# An antibody Fv against a winged helix-turn-helix protein

A helical tryptophan, flanked by acidic and hydrophobic side chains, marked this site on a winged helix-turn-helix domain-containing protein from Desulfobulbaceae. The structures and binding outcomes described here were all computed, with no affinity measurements behind them.

Target sequence: MKKLRSSCMVPPECCVVIEMEKGARLGFRKAVLLQEIEALGSVKQAARVSKIEHSHAQELIREMNRCFTKPLVSYPQVAAPDDHASLTPYGAQMVSTYWKQFEPIWLSILEERARHY

Starting antibody Fv: VH: DVQLQESGPSLVKPSQTLSLTCSVTGDSNPYSARSWIRKFPGNRLEYMGYVLNPVFSRYNPSLKSRISITRDTSKNQYYLDLNSVTTEDTATYYCANGSFLYWGQGTLVTVSA VL: DIVLTQSPATLSVTPGNSVSLSCRASQSISSSLHWYQQKSHESPRLLIKATSTLESGIPSRFSGSGSGTDFTLSINSVETEDFGMYFCQQRYDVNRTFGGGTKLEIK

Numbering runs sequentially along each chain shown, without an antibody numbering scheme. Antibody residues are marked heavy or light, and all others belong to the target. Initially, heavy CDR-H1 and CDR-H2 lay against the tryptophan, Trp99, and nearby Gln35 and Glu36, while light CDR-L3 met Gln45, Arg48 and Val49. Each candidate was made from the current lead, at first the starting Fv, and compared with it.

Candidate 1. Heavy P54E replaced a CDR-H2 proline that rested against Trp99, Phe102 and Glu103. The mutation was predicted to be harmless and was not kept. The glutamate gave up those contacts and sat near the like-charged Glu103. Why this cost so little was unclear from the contacts.

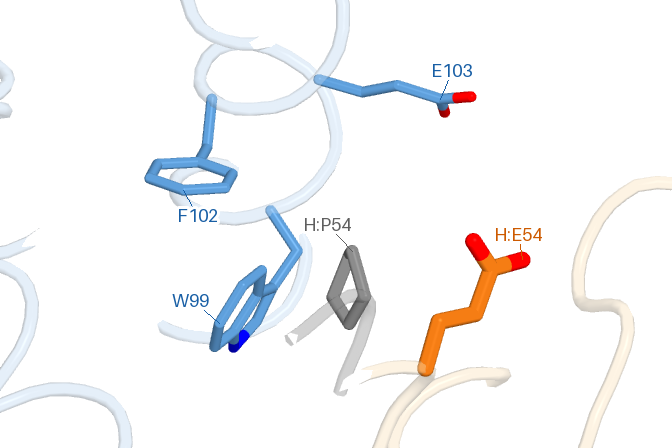
Heavy P54E beside Trp99, Phe102 and Glu103, with the old side chain gray, the new one orange and target residues blue. Here and below, any dashes link polar atoms that lie close in one sampled model; a bond that most other predictions lack is treated as absent in the text.

Candidate 2. Heavy F56E came with light S30D, Y92W and D93Y. Heavy Phe56 had covered Phe28 and Val32, and light Tyr92 had leaned on Gln45 and Arg48. Light Ser30 had grazed Asp83, and light Asp93 had grazed Arg48. Predicted affinity stayed about level, so the current lead stood. Light Asp30 formed a salt bridge with Lys44, while heavy Glu56 lost Val32. Gains and losses may have cancelled.

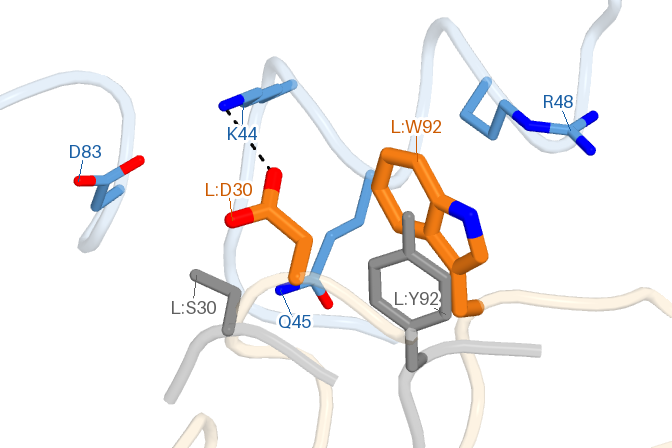
Light Y92W and S30D with Lys44, Gln45, Arg48 and Asp83.

Candidate 3. Light Y92F removed the hydroxyl from the CDR-L3 tyrosine, which lay along Gln45 and Arg48 and made a backbone hydrogen bond to the latter. This was computed to be neutral and was set aside. Phenylalanine kept only Gln45, suggesting that the Arg48 contacts contributed little.

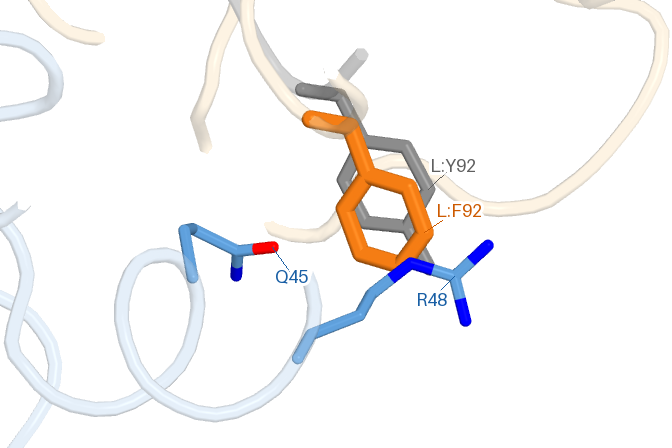
Light Y92F next to Gln45 and Arg48.

Candidate 4. Light Y92Q exchanged the same ring, with its Gln45 and Arg48 contacts, for a flexible amide. Predicted affinity increased, and this candidate became the current lead. Light Gln92 made a backbone hydrogen bond to Gln45. Elsewhere, heavy Ala33 reached Ala39, heavy Tyr50 reached Leu40 and heavy Arg58 reached Val49. The slimmer side chain may have let the neighboring loops settle closer.

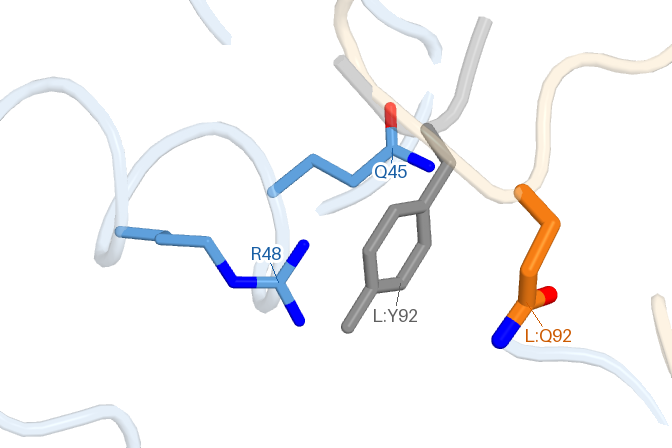
Light Y92Q next to Gln45 and Arg48.

Candidate 5. Heavy S32K joined light S30R, Q92N and R96Q. Heavy Ser32 had skimmed Glu38, and light Ser30 had lacked a steady partner. Light Gln92 had bonded to Gln45, as had light Arg96, which also held the Leu40 backbone. The modelled interaction got stronger, and all four mutations were carried forward. Light Arg30 formed salt bridges with Asp82 and Asp83, despite nearby Lys44. Light Asn92 kept the backbone bond, while light Gln96 and heavy Lys32 made only faint contact. Charge pairing with the acidic loop was a plausible reason, though no mutation was tested alone.

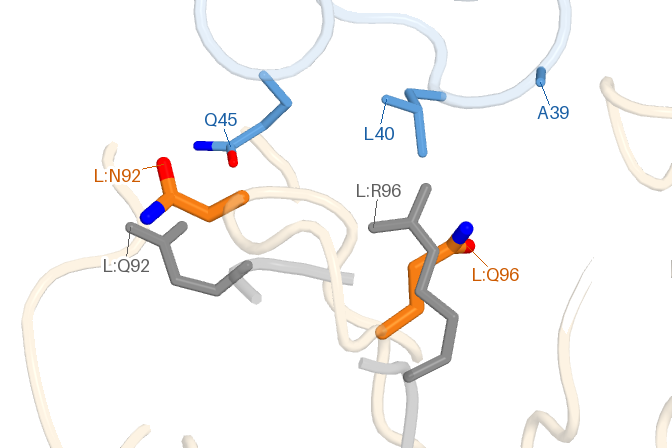
Light R96Q and Q92N with Ala39, Leu40 and Gln45.

Candidate 6. Heavy G98A added a methyl group in CDR-H3, where glycine had only brushed Glu38 and Ala39. It was predicted to be harmless and was not adopted. The alanine nestled against Ala39, so there appeared to be room for a small side chain but little reward.

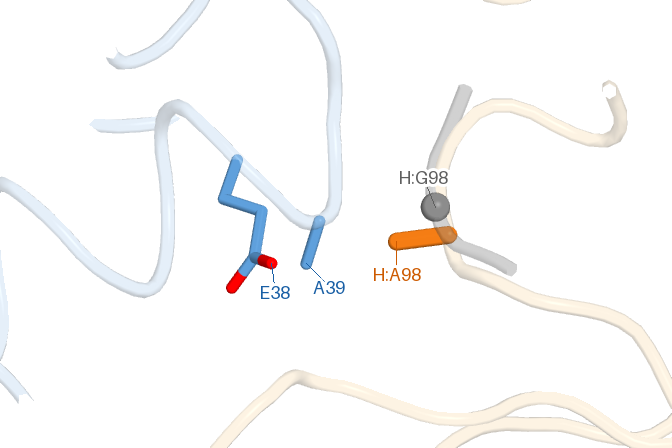
Heavy G98A beside Glu38 and Ala39.

Candidate 7. Heavy F56L and G98A were combined with light R30K and R91S. Heavy Phe56 had touched Val32, and heavy Gly98 had bordered Ala39. Light Arg30 had paired with Asp82 and Asp83, and light Arg91 had met Leu40 and the Ala39 backbone. The modelled interaction hardly changed, leaving the current lead in place. Light Lys30 lost the salt bridges and light Ser91 lost the backbone bond, while heavy Leu56 added Phe28. Either the lost bonds were modest contributors or new packing offset them.

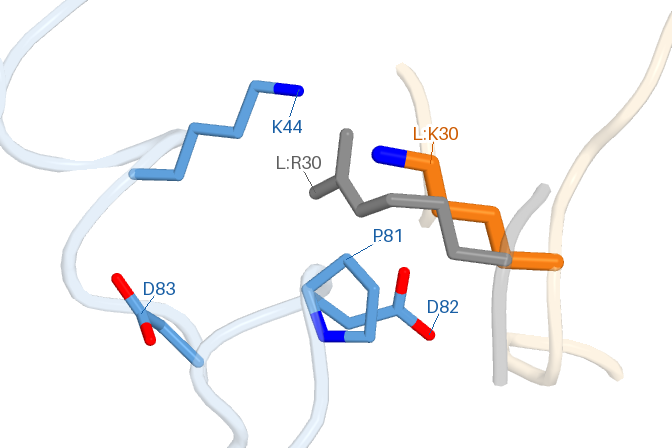
Light R30K with Lys44, Asp82 and Asp83.

Candidate 8. Heavy N29Q, Y31S and F56W accompanied light R91D. Heavy Tyr31 had lain against Ser96, Trp99 and Glu103, hydrogen-bonding to Glu103 and, through its backbone, to Gln35. Heavy Asn29 had held the Ala92 backbone, heavy Phe56 had met Val32, and light Arg91 had met Ala39 and Leu40. The set was computed to be highly unfavorable and was dropped. The antibody could not be placed reliably, so new contacts were unknown. Losing the tyrosine ring was one possible cause.

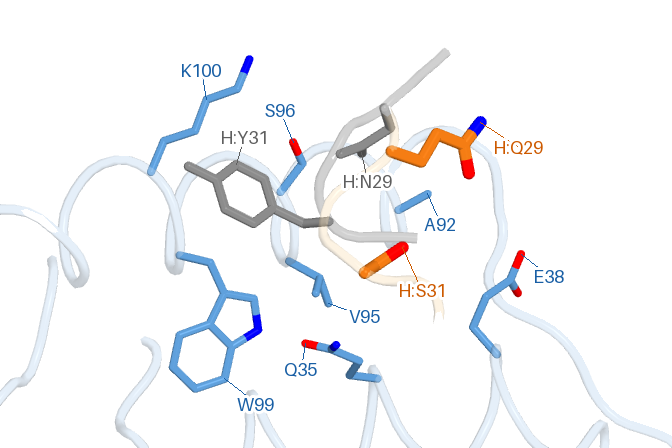
Heavy Y31S and N29Q among Gln35, Ala92, Ser96 and Trp99.

Candidate 9. Heavy N29G, Y31E, N53T and G98K changed all three heavy loops. Heavy Asn29 had bonded to Ala92, and heavy Tyr31 had covered Trp99. Heavy Asn53 had made a backbone bond to Gln35, and heavy Gly98 had skirted Glu38. Predicted affinity decreased sharply, and the candidate was discarded. Again no trustworthy binding arrangement emerged. Candidate 8 had also replaced heavy Asn29 and Tyr31, which implicated CDR-H1 without separating the two.

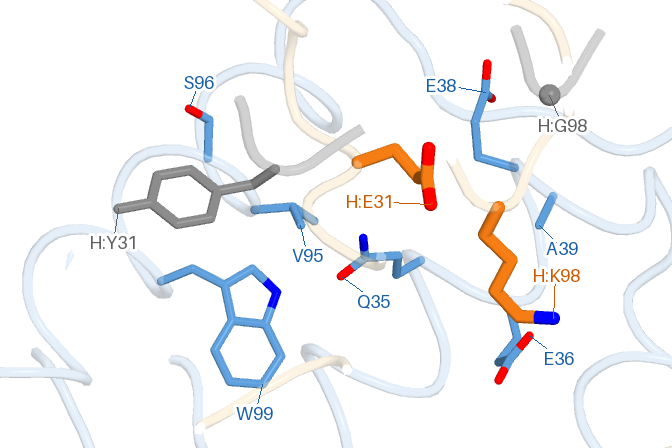
Heavy Y31E and G98K among Gln35, Glu38, Ala39 and Trp99.

Candidate 10. Heavy P30G and L52I came with light N92Y and Q96R. Heavy Pro30 had lacked a lasting contact, and heavy Leu52 had rested on Gln35 and Glu36. Light Asn92 had bonded to Gln45, and light Gln96 had hovered near Ala39 and Leu40. The combination was predicted to be harmless and was not retained. Heavy Ile52 kept the leucine's partners, and light Arg96 regained its bonds to Leu40 and Gln45. Light Tyr92 preserved the backbone bond to Gln45, so a ring there was apparently tolerable in this setting.

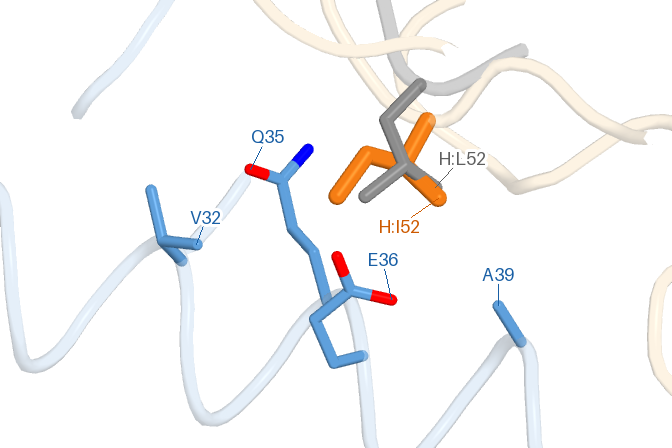
Heavy L52I with Val32, Gln35, Glu36 and Ala39.

Candidate 11. Heavy A33G, Y50L and L52F were made with light R30Q. Heavy Ala33 had touched Ala39 and bonded through its backbone to Glu38. Heavy Tyr50 had bonded to Glu36 and covered Ala39 and Leu40. Heavy Leu52 had met Gln35 and Glu36, and light Arg30 had met the aspartate pair. The modelled interaction got weaker, so the current lead stayed. The antibody shifted, heavy Gly33 and Leu50 lost steady contact, and light Gln30 made no salt bridges. Uncovering Ala39 and Leu40 may have contributed.

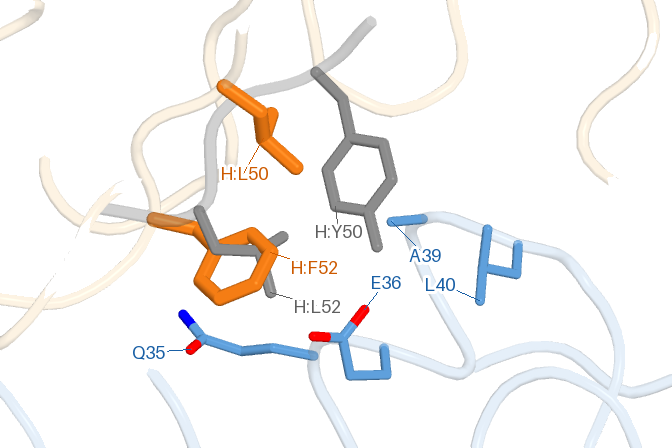
Heavy L52F and Y50L with Gln35, Glu36, Ala39 and Leu40.

Candidate 12. Heavy Y31F and G98N joined light T53K and D93E. Heavy Tyr31 had bonded to Glu103 beside Trp99. Heavy Gly98, light Thr53 and light Asp93 had only glanced Glu38, Gln77 and Gln45, respectively. The set was predicted to be harmful and was rejected. Heavy Phe31 kept Trp99 but lost Glu103, while heavy Asn98 bonded to Glu38 and light Glu93 paired with Arg48. Those gains may not have repaid the missing hydroxyl or the loss of heavy Ala33's bond to Glu38.

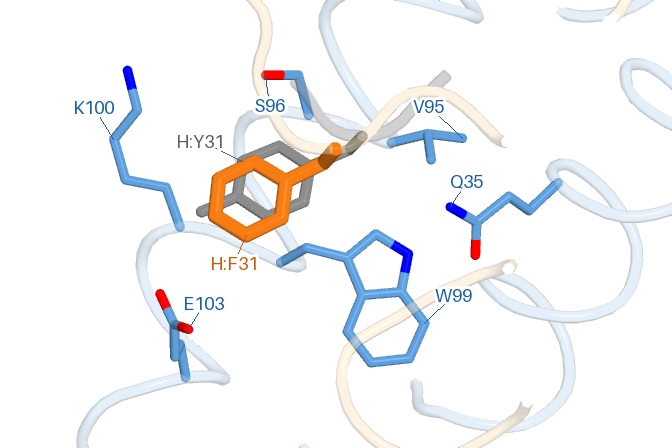
Heavy Y31F with Gln35, Trp99, Lys100 and Glu103.

Candidate 13. Heavy R58Y replaced a CDR-H2 arginine that formed a salt bridge with Glu36 and touched Val49. Predicted affinity was essentially unchanged, and the mutation was left behind. The tyrosine found no steady partner. The bridge therefore seemed dispensable, perhaps because exposed ion pairs must compete with water.

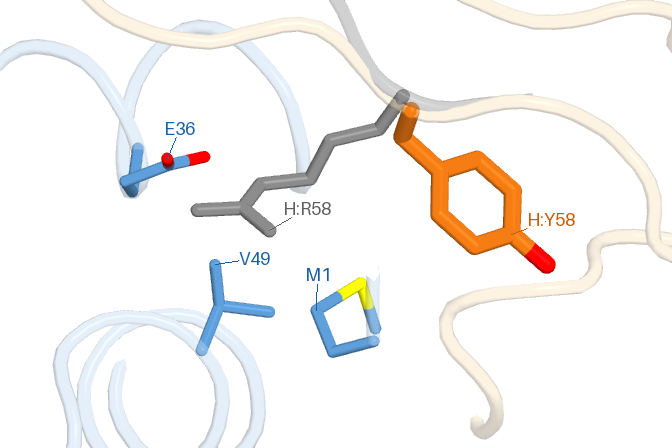
Heavy R58Y with Glu36 and Val49.

Candidate 14. Heavy K32G, R58Y and G98A came with light R91S. Heavy Lys32 and Gly98 had lightly touched Glu38, heavy Arg58 had paired with Glu36, and light Arg91 had held Ala39 and Leu40. This was computed to be unfavorable and was not kept. Heavy Gly32 and Tyr58 made no lasting contact, and heavy Asn29 and Ala33 lost their hydrogen bonds. The other three mutations had been tolerated earlier, so glycine may have loosened CDR-H1, or small losses may have accumulated.

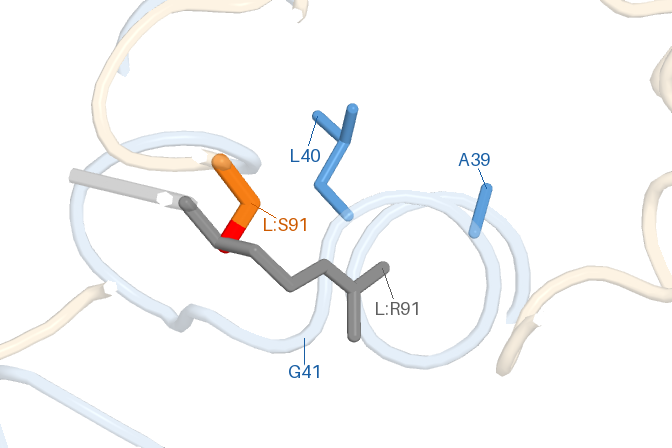
Light R91S with Ala39, Leu40 and Gly41.

Candidate 15. Heavy S99R lengthened a CDR-H3 residue that had just reached Glu38. Predicted affinity decreased, and the current lead remained. The arginine lay across Ala39 and Gly41 and bonded to the Ala85 backbone. However, heavy Asn29 lost its bond to Ala92, heavy Ala33 its bond to Glu38, and heavy Tyr50 its contact with Ala39. The bulky side chain probably displaced its neighbors.

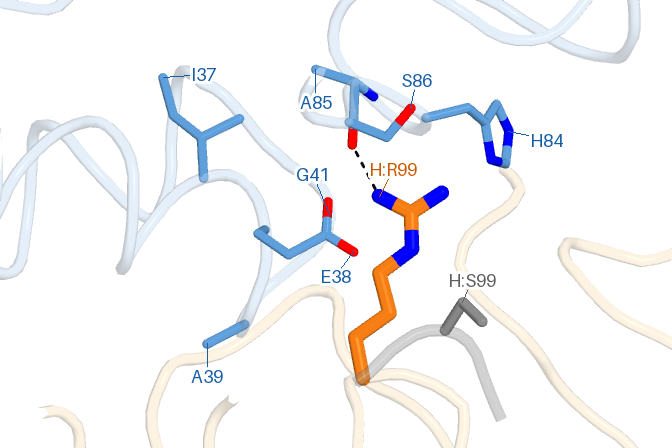
Heavy S99R with Glu38, Ala39, Gly41 and Ala85.

Candidate 16. Heavy P54I altered the proline that now met Trp99, Glu103 and Trp106, with a backbone bond to the last. The modelled interaction stayed much the same, and the mutation was passed over. Isoleucine lost that bond but extended to Leu107 and Leu110. With glutamate also tolerated, this position seemed permissive.

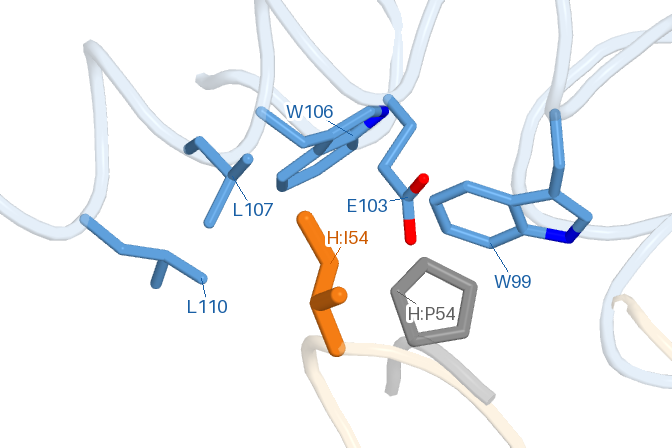
Heavy P54I with Trp99, Glu103, Trp106, Leu107 and Leu110.

Candidate 17. Heavy R58F and G98D were paired with light R30S and S32G. Heavy Arg58 had bridged to Glu36, and light Arg30 to Asp82 and Asp83. Heavy Gly98 had bordered Glu38 and Ala39, and light Ser32 had brushed His84. The set was predicted to be very harmful and was abandoned. The antibody moved, the salt bridges vanished, and heavy Ala33 and Tyr50 left Ala39. Heavy Asp98 sat against Glu38, making repulsion a likely contributor.

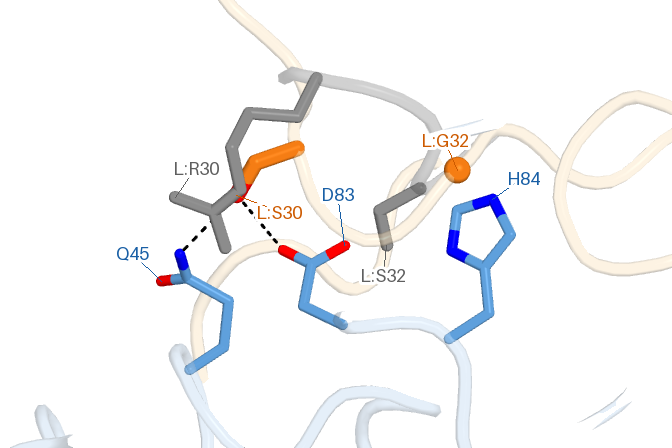
Light R30S and S32G with Gln45, Asp83 and His84, the old binder overlaid on the new pose.

Candidate 18. Heavy P54I and G98S accompanied light T53N and R91W. Heavy Pro54 had met Trp99, Glu103 and Trp106, and light Arg91 had met Ala39 and Leu40. Heavy Gly98 had skimmed Ala39, and light Thr53 had skimmed Gln77. The result was computed to be neutral and was not adopted. Heavy Ile54 added Leu107, heavy Ser98 touched Ala39, and light Trp91 lay against Gly41 and His84. This packing may have offset lost hydrogen bonds, including heavy Tyr31's to Glu103.

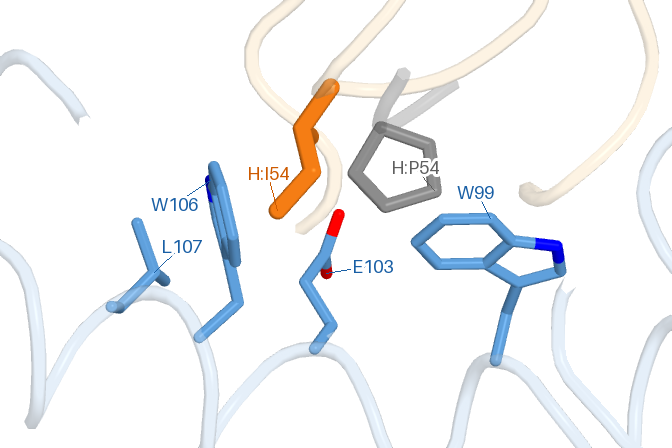
Heavy P54I with Trp99, Glu103, Trp106 and Leu107.

Candidate 5 was the best overall, differing from the start by heavy S32K and light S30R, Y92N and R96Q. Its predicted binding was far stronger than the starting Fv's, although confidence in its modelled interface was moderate.

Final antibody Fv: VH: DVQLQESGPSLVKPSQTLSLTCSVTGDSNPYKARSWIRKFPGNRLEYMGYVLNPVFSRYNPSLKSRISITRDTSKNQYYLDLNSVTTEDTATYYCANGSFLYWGQGTLVTVSA VL: DIVLTQSPATLSVTPGNSVSLSCRASQSIRSSLHWYQQKSHESPRLLIKATSTLESGIPSRFSGSGSGTDFTLSINSVETEDFGMYFCQQRNDVNQTFGGGTKLEIK

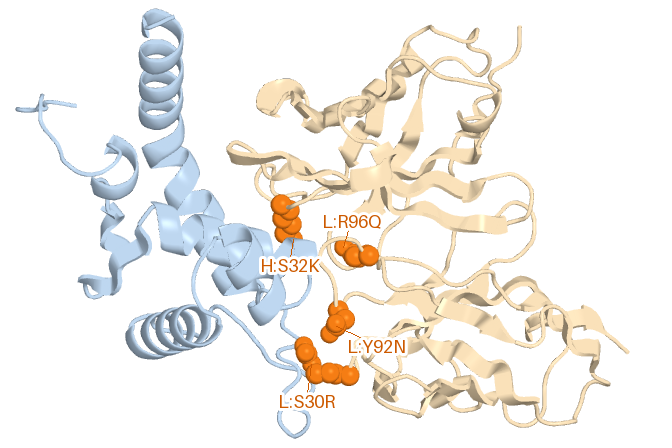
The final complex, with the target pale blue, the binder pale orange and side chains that differ from the start as orange spheres.

The predictions favored a binder that held Trp99 and the stretch from Gln35 to Leu40 with its heavy chain. That meant tyrosine at heavy 31 against Trp99 and Glu103, aliphatic heavy 52 over Gln35 and Glu36, and heavy Ala33 and Tyr50 covering Ala39 and Leu40. Support for these choices came from combined mutations. On the light chain, the predictions favored an amide at 92 with a backbone bond to Gln45 and, less certainly, arginine at 30 facing Asp82 and Asp83. Heavy 54 and 58 tolerated substitution.

The changes to avoid, on these predictions, were arginine at heavy 99, charged or larger residues than alanine or serine at heavy 98, and combinations that stripped CDR-H1 of its contacts. New contacts counted for little when they unseated the heavy loops around Glu38 and Ala39.